Substitutions in a minibinder against a ParB/Sulfiredoxin domain-containing protein

The site on this target, a ParB/Sulfiredoxin domain-containing protein from Bacillaceae, poses a problem of mixed chemistry. Nonpolar and aromatic side chains lie close to acidic and basic ones, on a surface assembled from a helix, short stretches of strand and several loops. A binder has to cover the oily parts while leaving the polar groups either a partner or access to water. All structures and effects described here come from computational prediction, and none has been confirmed by experiment.

The target sequence, which may be one domain of the protein, is: MKLMKLSPAFKPCQPVEGEEVFANGVIRWNISKMQEYIDAHPEEIEFKQMEMKLLTNEYTNIDLDHVPTVDLSTPIILVEFNPKIQDHLIDGRHRVTRARELGVTTLPAYKLTRDQHILFLASQTGYEAYVRYWNEKARNWYEDERKR

The starting design, a helical minibinder of 66 residues, is: MEELLKKFTPEVLDMIRHFARYFLENTDFKTYEEAWDFVVREQLASMGVDPSLYDKAVEALEKYRQ

Computed backbone of the complex, before any changes:
Amino acid sequence: MKLMKLSPAFKPCQPVEGEEVFANGVIRWNISKMQEYIDAHPEEIEFKQMEMKLLTNEYTNIDLDHVPTVDLSTPIILVEFNPKIQDHLIDGRHRVTRARELGVTTLPAYKLTRDQHILFLASQTGYEAYVRYWNEKARNWYEDERKR
Amino acid sequence: MEELLKKFTPEVLDMIRHFARYFLENTDFKTYEEAWDFVVREQLASMGVDPSLYDKAVEALEKYRQ
């Protein structure tokens, strides 16, 4: 698993009014800009049918009034979050909730690599914290392998 | 409350400690405890937890701070 270097070219993808954000604590992604990137670069983005039972993150902030209105044909967005969590849901939690209610076992998904999704991190501090976090997880994985 | 605390798995807590150390080193926080408190509250917010529960949740999670 490759370590990350901080890029001097990184510019925070700060959301403007009306843009959607996904947050995992202090780490935030601009989902609206991410979707624009996907739309503009379809040949660079992995597309797959994702099995709902393999999704690893928890969904705690579900707007139940929104769930019945979703379009399950709109692909969800997955990212490489750390070396062990390679299909982390960052967009589509209402579609996943609706799919589970209906017994639908797969959904269409875009998957962004580490190097693709970090472009949409919303702050400089979040980006730097994320890089150090990724590298710590990657180094810990290598050290565990060496102990064997 | 117990169901909420279950979502703070060892992996999530490790992430929180990592980010708290980073924020202590790279922002205006003066103590690790302040940075950790901030990161936990941001985690709770991103999970959609009712703000009225934040103080109680933070108190319950303090034993994992180190």
């Amino acid at each position: 698993m490759k370590l990350m270097k901080l890029s001097p070219a990184f510019k925070p993808c700060q959301p403007v009014e009306g843009e959607e954000v996904f947050a995992n604590g202090v780490i935030r992604w601009n989902i609206s800009k991410m979707q624009e990137y996907i739309d503009a670069h379809p040949e660079e983005i992995e597309f797959k049918q994702m099995e709902m039972k393999l999704l690893t993150n928890e969904y705690t902030n579900i707007d139940l009034d929104h769930v019945p209105t979703v379009d399950l044909s709109t692909p969800i967005i997955l990212v490489e979050f750390n070396p062990k969590i390679q299909d982390h849901l960052i967009d589509g939690r209402h579609r996943v909730t609706r799919a589970r209610e209906l017994g639908v076992t797969t959904l269409p998904a875009y998957k962004l690599t580490r190097d693709q999704h970090i472009l949409f991190l919303a702050s400089q501090t979040g980006y730097e914290a994320y890089v150090r976090y990724w590298n710590e997880k990657a180094r810990n994985w290598y050290e565990d392998e060496r102990k064997r | 409350m117990e169901e909420l605390l279950k979502k703070f798995t060892p992996e999530v807590l490790d992430m929180i400690r990592h980010f708290a150390r980073y924020f202590l080193e790279n922002t205006d926080f003066k103590t690790y405890e302040e940075a950790w408190d901030f990161v936990v509250r941001e985690q709770l917010a991103s999970m959609g937890v009712d703000p009225s529960l934040y103080d109680k949740a933070v108190e319950a999670l303090e034993k994992y701070r180190q």

In the starting model, the binder's second helix lies against the target helix bearing E128, A129, R132, Y133, E136 and K137. Its third helix runs past target residues A23 to V26, and its first reaches the target loop containing E58 and T60. Each mutant is made from, and compared with, the best design so far, called the reference. Substitutions are always in the binder.

Mutant 1. F19L shrinks a residue of the second helix whose ring rests on target V26, I27, A129 and Y133. If this substitution is made, binding is likely to be far poorer. The model gives no reliable placement for the mutant, so the contacts of leucine are unknown. In this sequence, the smaller side chain may leave the hydrophobic center of the interface underfilled.

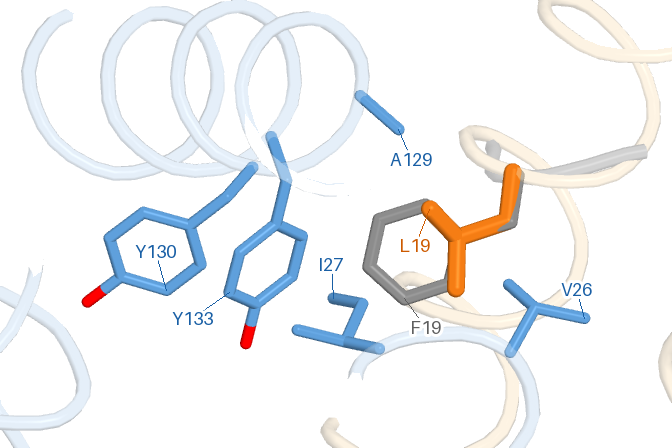
F19L near target V26, I27, A129 and Y133, with the old side chain in gray, the new one in orange and the target's residues in blue. Only one of the repeated predictions is pictured each time, with dashes for its possible hydrogen bonds; the text follows the consensus of the predictions, so the two can differ.

Mutant 2. E11F and V39G are made together. Binder E11, in the second helix, only grazes target K137, while V39, in the third, lies against target V26. Predicted binding is much worse than that of the reference. The new phenylalanine reaches target F81, I85 and H88, but glycine hardly meets V26, and binder Q43 and S46 both lose contacts with target N24. Glycine removes packing and tends to destabilize helices, which could outweigh the new aromatic contacts, although the two effects cannot be separated.

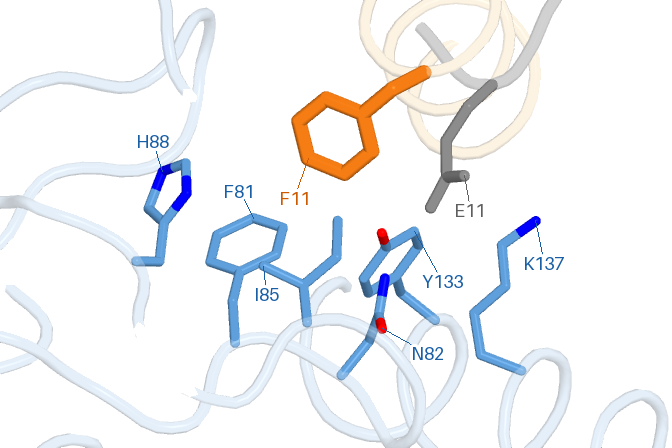
E11F with target F81, N82, I85, H88, Y133 and K137.

Mutant 3. R21N replaces a second-helix arginine that makes only glancing contact with target R132. The substitution seems to leave predicted affinity about where it was. Asparagine is just as marginal to the interface, and removing a positive charge near the target arginine brings no evident benefit. The starting design remains the reference.

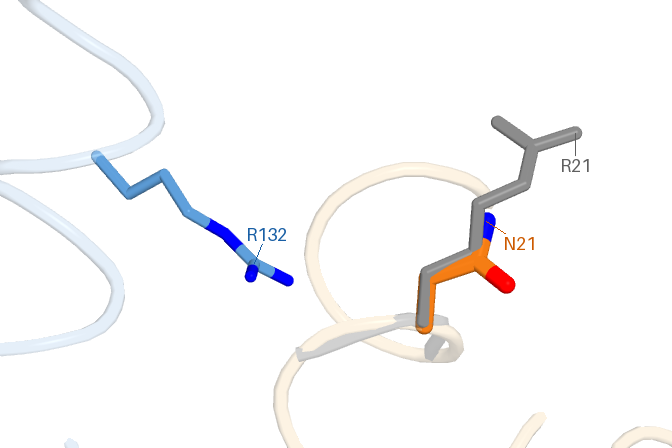
R21N beside target R132.

Mutant 4. V39I adds one carbon to the third-helix valine that touches target V26. The computed verdict is a severely impaired binder. Isoleucine still meets V26, but the backbone hydrogen bond from binder M47 to target T60 disappears. The extra bulk may shift the third helix, though so modest a change in contacts does not fully explain the size of the loss.

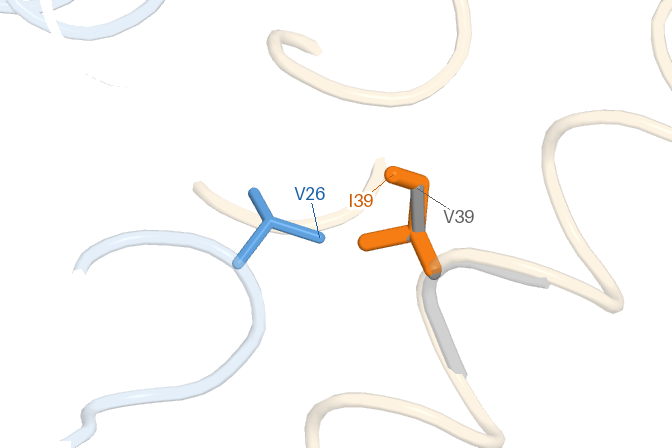
V39I beside target V26.

Mutant 5. E11R reverses the charge of the binder glutamate at the fringe of target K137. Predicted binding goes down steeply, and the complex can no longer be modelled with confidence. Repulsion between arginine and the target lysine is a plausible cause. A residue with little direct contact may therefore still be constrained by the charges around it.

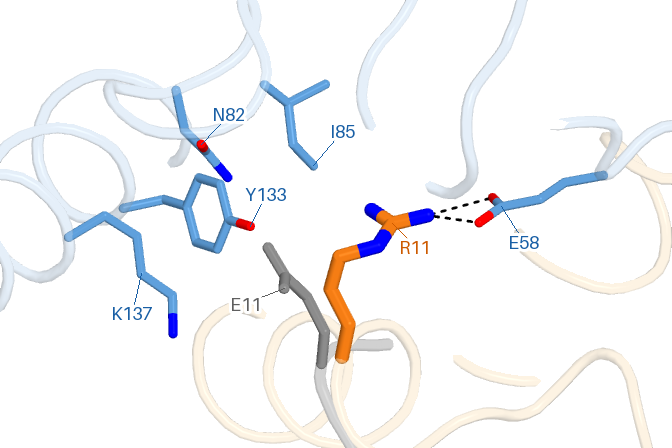
E11R with target E58, N82, I85, Y133 and K137.

Mutant 6. D14Q neutralizes the second-helix aspartate that forms a salt bridge with target K137. With this substitution, binding is likely to be much weaker. No dependable binding arrangement emerges. Glutamine can form hydrogen bonds but cannot balance a charge, so this result and the previous one suggest that K137 favors acidic neighbors.

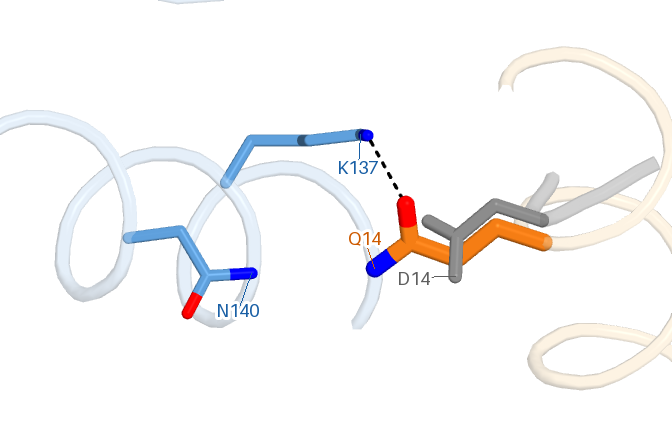
D14Q with target K137 and N140.

Mutant 7. E25D is combined with S46H. Binder E25, in the second helix, pairs with target R132. Binder S46, in the third, sits against target A23 and N24 and is hydrogen-bonded to G25 and N61. Binding of the double mutant is predicted to fall far below that of the reference, and its position on the target is uncertain. Aspartate may be too short to reach R132, and histidine may be too large for a site so close to the target backbone. Either could be responsible.

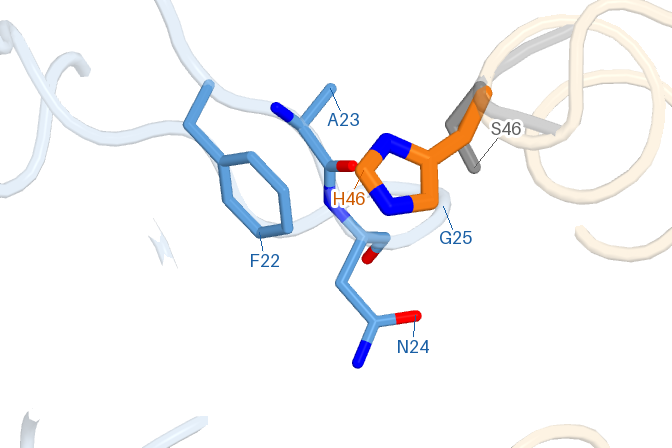
S46H laid onto the earlier design's pose, with target F22, A23, N24 and G25.

Mutant 8. E11T and H18Y both alter the second helix. Binder E11 lies at the edge of target K137, and H18 rests on target R132, Y133 and E136, forming hydrogen bonds to E136 and the backbone of Y133. The pair seems to diminish predicted affinity sharply. The model offers no trustworthy complex to inspect. Tyrosine may crowd the target helix, while threonine removes an acid near K137 and suits a helix less well, but neither substitution is tested alone.

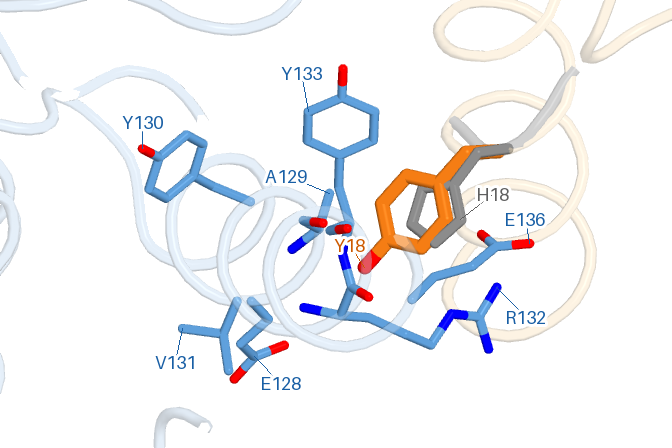
H18Y laid onto the earlier design's pose, with the target helix including A129, R132, Y133 and E136.

Mutant 9. K7R and E25D each preserve a charge. Binder K7, in the first helix, forms a salt bridge with target E58 and touches T60, while E25 bridges to target R132. The prediction here is a greatly impaired binder. Arginine lies against E58 and hydrogen-bonds to T60 without retaining the salt bridge, and aspartate has no lasting contact with the target. Both ion pairs are thus lost, suggesting that side-chain geometry matters as well as charge. E25D occurs in two poor mutants, but always with a second substitution, so its share is unresolved.

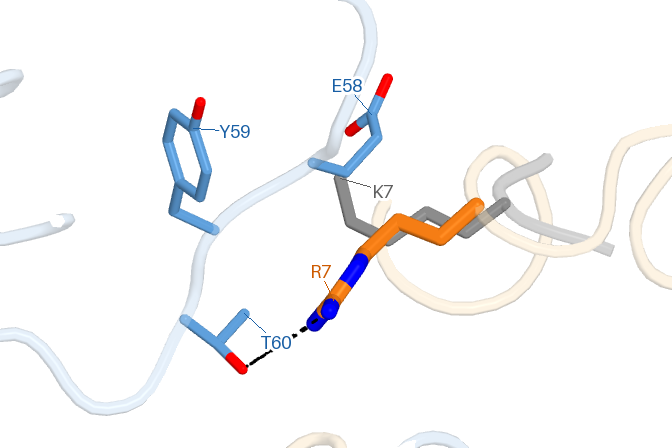
K7R with target E58, Y59 and T60.

Mutant 10. V12K places a lysine at a second-helix position where valine has no persistent target contact. Predicted binding goes up. K12 forms a salt bridge with target E58. Binder K7 also gains packing against E58 and a hydrogen bond to the backbone of target N57, and binder M47 makes a backbone-to-backbone hydrogen bond with target T60. A long, positive side chain probably helps the binder settle against this acidic loop at no cost in target contacts from the valine. This mutant becomes the reference.

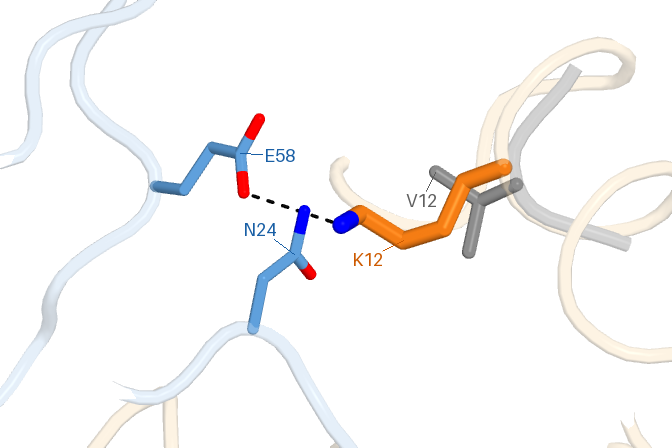
V12K with target N24 and E58.

Mutant 11. F38L reduces the third-helix phenylalanine that leans on target V26. If it is made, binding is likely to be poorer. Leucine no longer keeps contact with the target, and a new backbone hydrogen bond from binder V49 to target T60 evidently does not compensate. The ring appears to supply the reach needed to help cover V26, and F38 is retained.

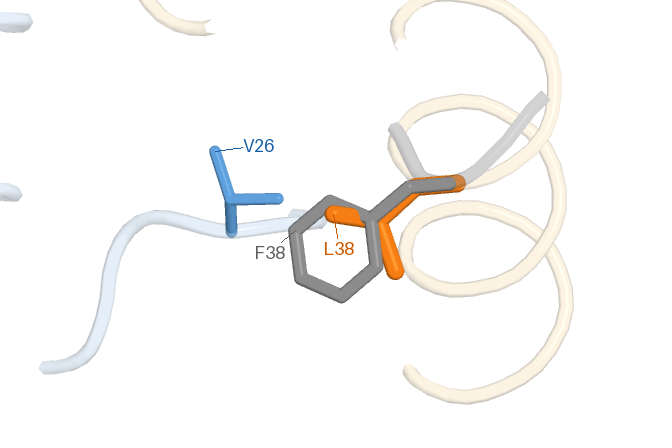
F38L beside target V26.

Mutant 12. H18I replaces the second-helix histidine, which in the current reference lies against target Y133 and E136 without its earlier hydrogen bonds. Modelled binding is better than that of the reference. Isoleucine touches both residues and also target R132. A compact nonpolar side chain may suit the tyrosine ring and the hydrocarbon stems of the charged residues, without the bulk of the tyrosine tried earlier. The gain comes even though binder K12 loses its salt bridge to E58, K7 its bond to N57 and F23 its contact with target T125. H18I is carried forward alongside V12K.

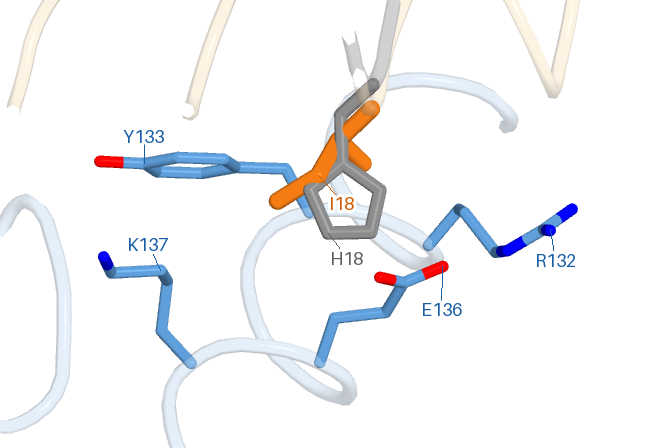
H18I with target R132, Y133, E136 and K137.

Mutant 13. M15Y and F19L alter neighboring turns of the second helix. Binder M15 touches target N24, F81 and Y133, and F19 covers target V26, I27, A129 and Y133. Together the substitutions seem to enhance predicted affinity, and the mutant becomes the reference. Y15 keeps the methionine's contacts, adds I27 and hydrogen-bonds to the backbone of N24, while L19 keeps V26, I27 and A129 but gives up Y133. Binder F23 regains target T125, and a close approach of like charges between binder R21 and target R132 disappears. Since F19L alone was highly unfavorable in the starting design, the larger tyrosine may fill space that leucine vacates. However, M15Y is not tested alone, and V12K and H18I are now present too, so this compensation remains an inference.

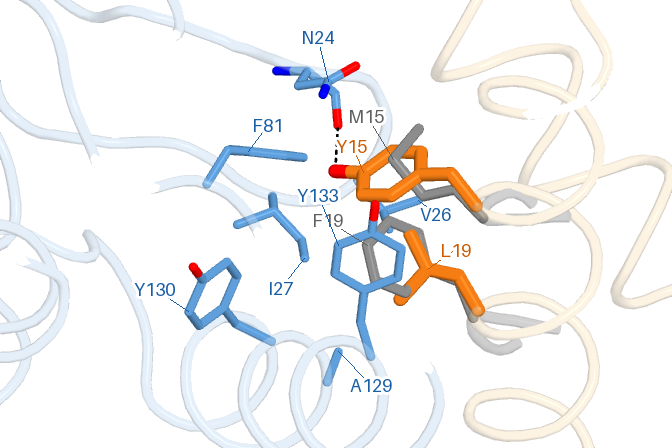
M15Y and F19L with target N24, V26, I27, F81, A129 and Y133.

Mutant 14. N26H changes a second-helix asparagine that only brushes target R132. The computed verdict is a roughly equivalent binder, and the substitution is not kept. Histidine makes equally little contact, consistent with a peripheral position where neither side chain contributes much.

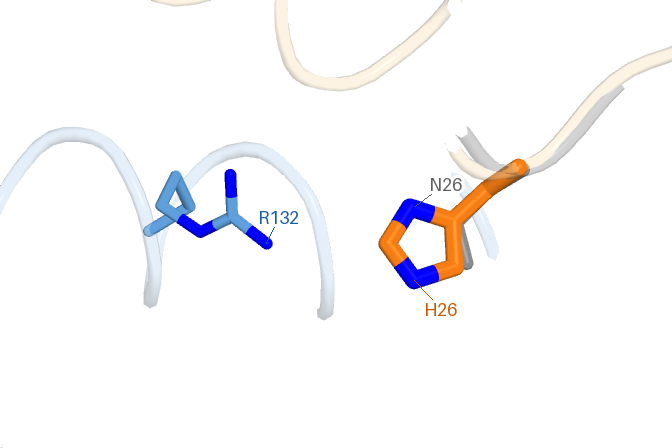
N26H beside target R132.

Mutant 15. K7S and E11Q remove one positive and one negative charge. In the reference, binder K7 touches only target T60, whereas E11 now forms a salt bridge with target K137, hydrogen-bonds to N82 and Y133, and lies against I85. Predicted binding stays about level, and the reference is unchanged. Serine loses contact with the target, while glutamine preserves the I85 contact and the bond to Y133. The acid at position 11 thus appears dispensable in this combination, perhaps because glutamine has the same reach and binder D14 remains to pair with K137.

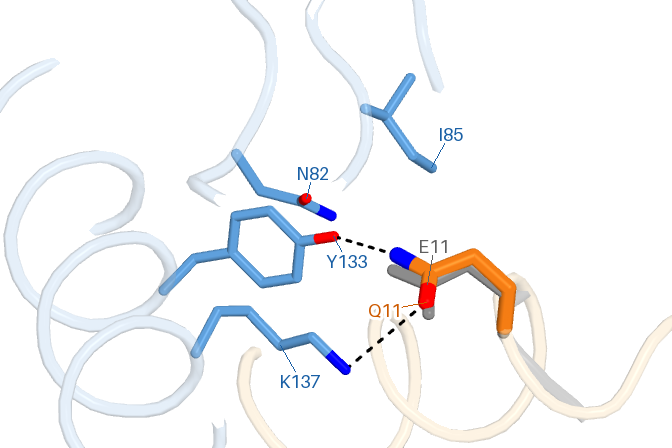
E11Q with target N82, I85, Y133 and K137.

Mutant 16. E11D and Y15N shorten two second-helix side chains. Binder E11 engages target N82, I85, Y133 and K137, while Y15 spans target N24, I27, F81 and Y133. If both are made, binding is likely to be poorer. Aspartate keeps only the salt bridge to K137. Asparagine touches Y133 and hydrogen-bonds to K137 but abandons N24, I27 and F81, and binder I18 loses its packing on R132 and Y133. Reduced coverage of the nonpolar surface is a likely cause, though the loss cannot be assigned to either substitution, and neither is kept.

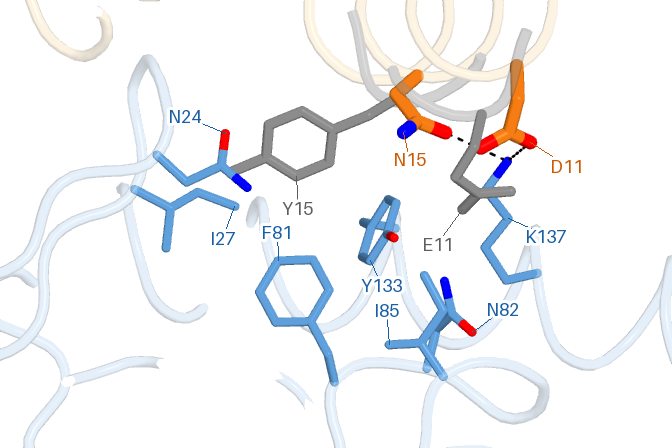
E11D and Y15N with target N24, I27, F81, N82, I85, Y133 and K137.

The best design overall is mutant 13, which carries V12K, M15Y, H18I and F19L. It is predicted to bind far better than the starting design, and its interface is modelled with confidence.

Its sequence is: MEELLKKFTPEKLDYIRILARYFLENTDFKTYEEAWDFVVREQLASMGVDPSLYDKAVEALEKYRQ

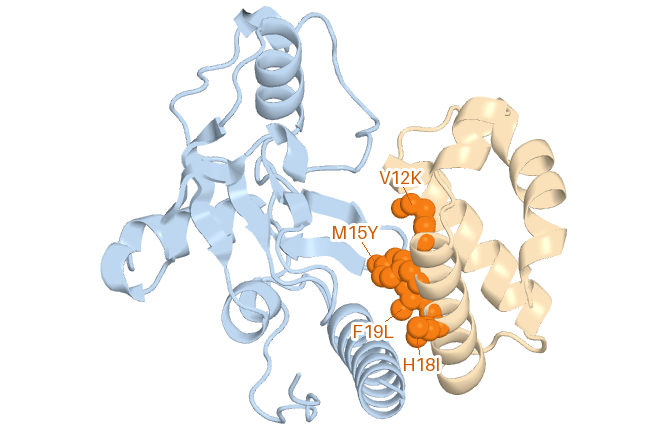
The whole final complex, with the target in pale blue, the binder in pale orange and the side chains that differ from the start as orange spheres.

For this target, the predictions favor a well-filled hydrophobic center over target V26, I27, F81, A129 and Y133. The preferred binder combination is tyrosine at 15, which also bonds to the target backbone, with isoleucine at 18 and leucine at 19. Leucine at 19 is supported only in that context. Phenylalanine at 38 is favored for reaching target V26, and valine at 39 fares better than isoleucine. Binder Y22, F23, E42, Q43 and M47 complete the modelled interface but are never varied.

Around this center, the predictions favor polar side chains of suitable charge and length. These include aspartate at binder position 14 for target K137, glutamate or possibly glutamine at 11 and, less certainly, glutamate at 25 for target R132 and a small serine at 46. Lysine is preferred to valine at 12, although its salt bridge does not persist in the final model. Positions 21 and 26 tolerate the substitutions tried, as does 7 when changed to serine together with E11Q. The changes to avoid are a positive charge at 11, loss of the acid at 14, and shrinking a central side chain with nothing to fill the space. Glycine at 39, histidine at 46, tyrosine at 18 and aspartate at 25 also warrant caution, though each appears only in double mutants.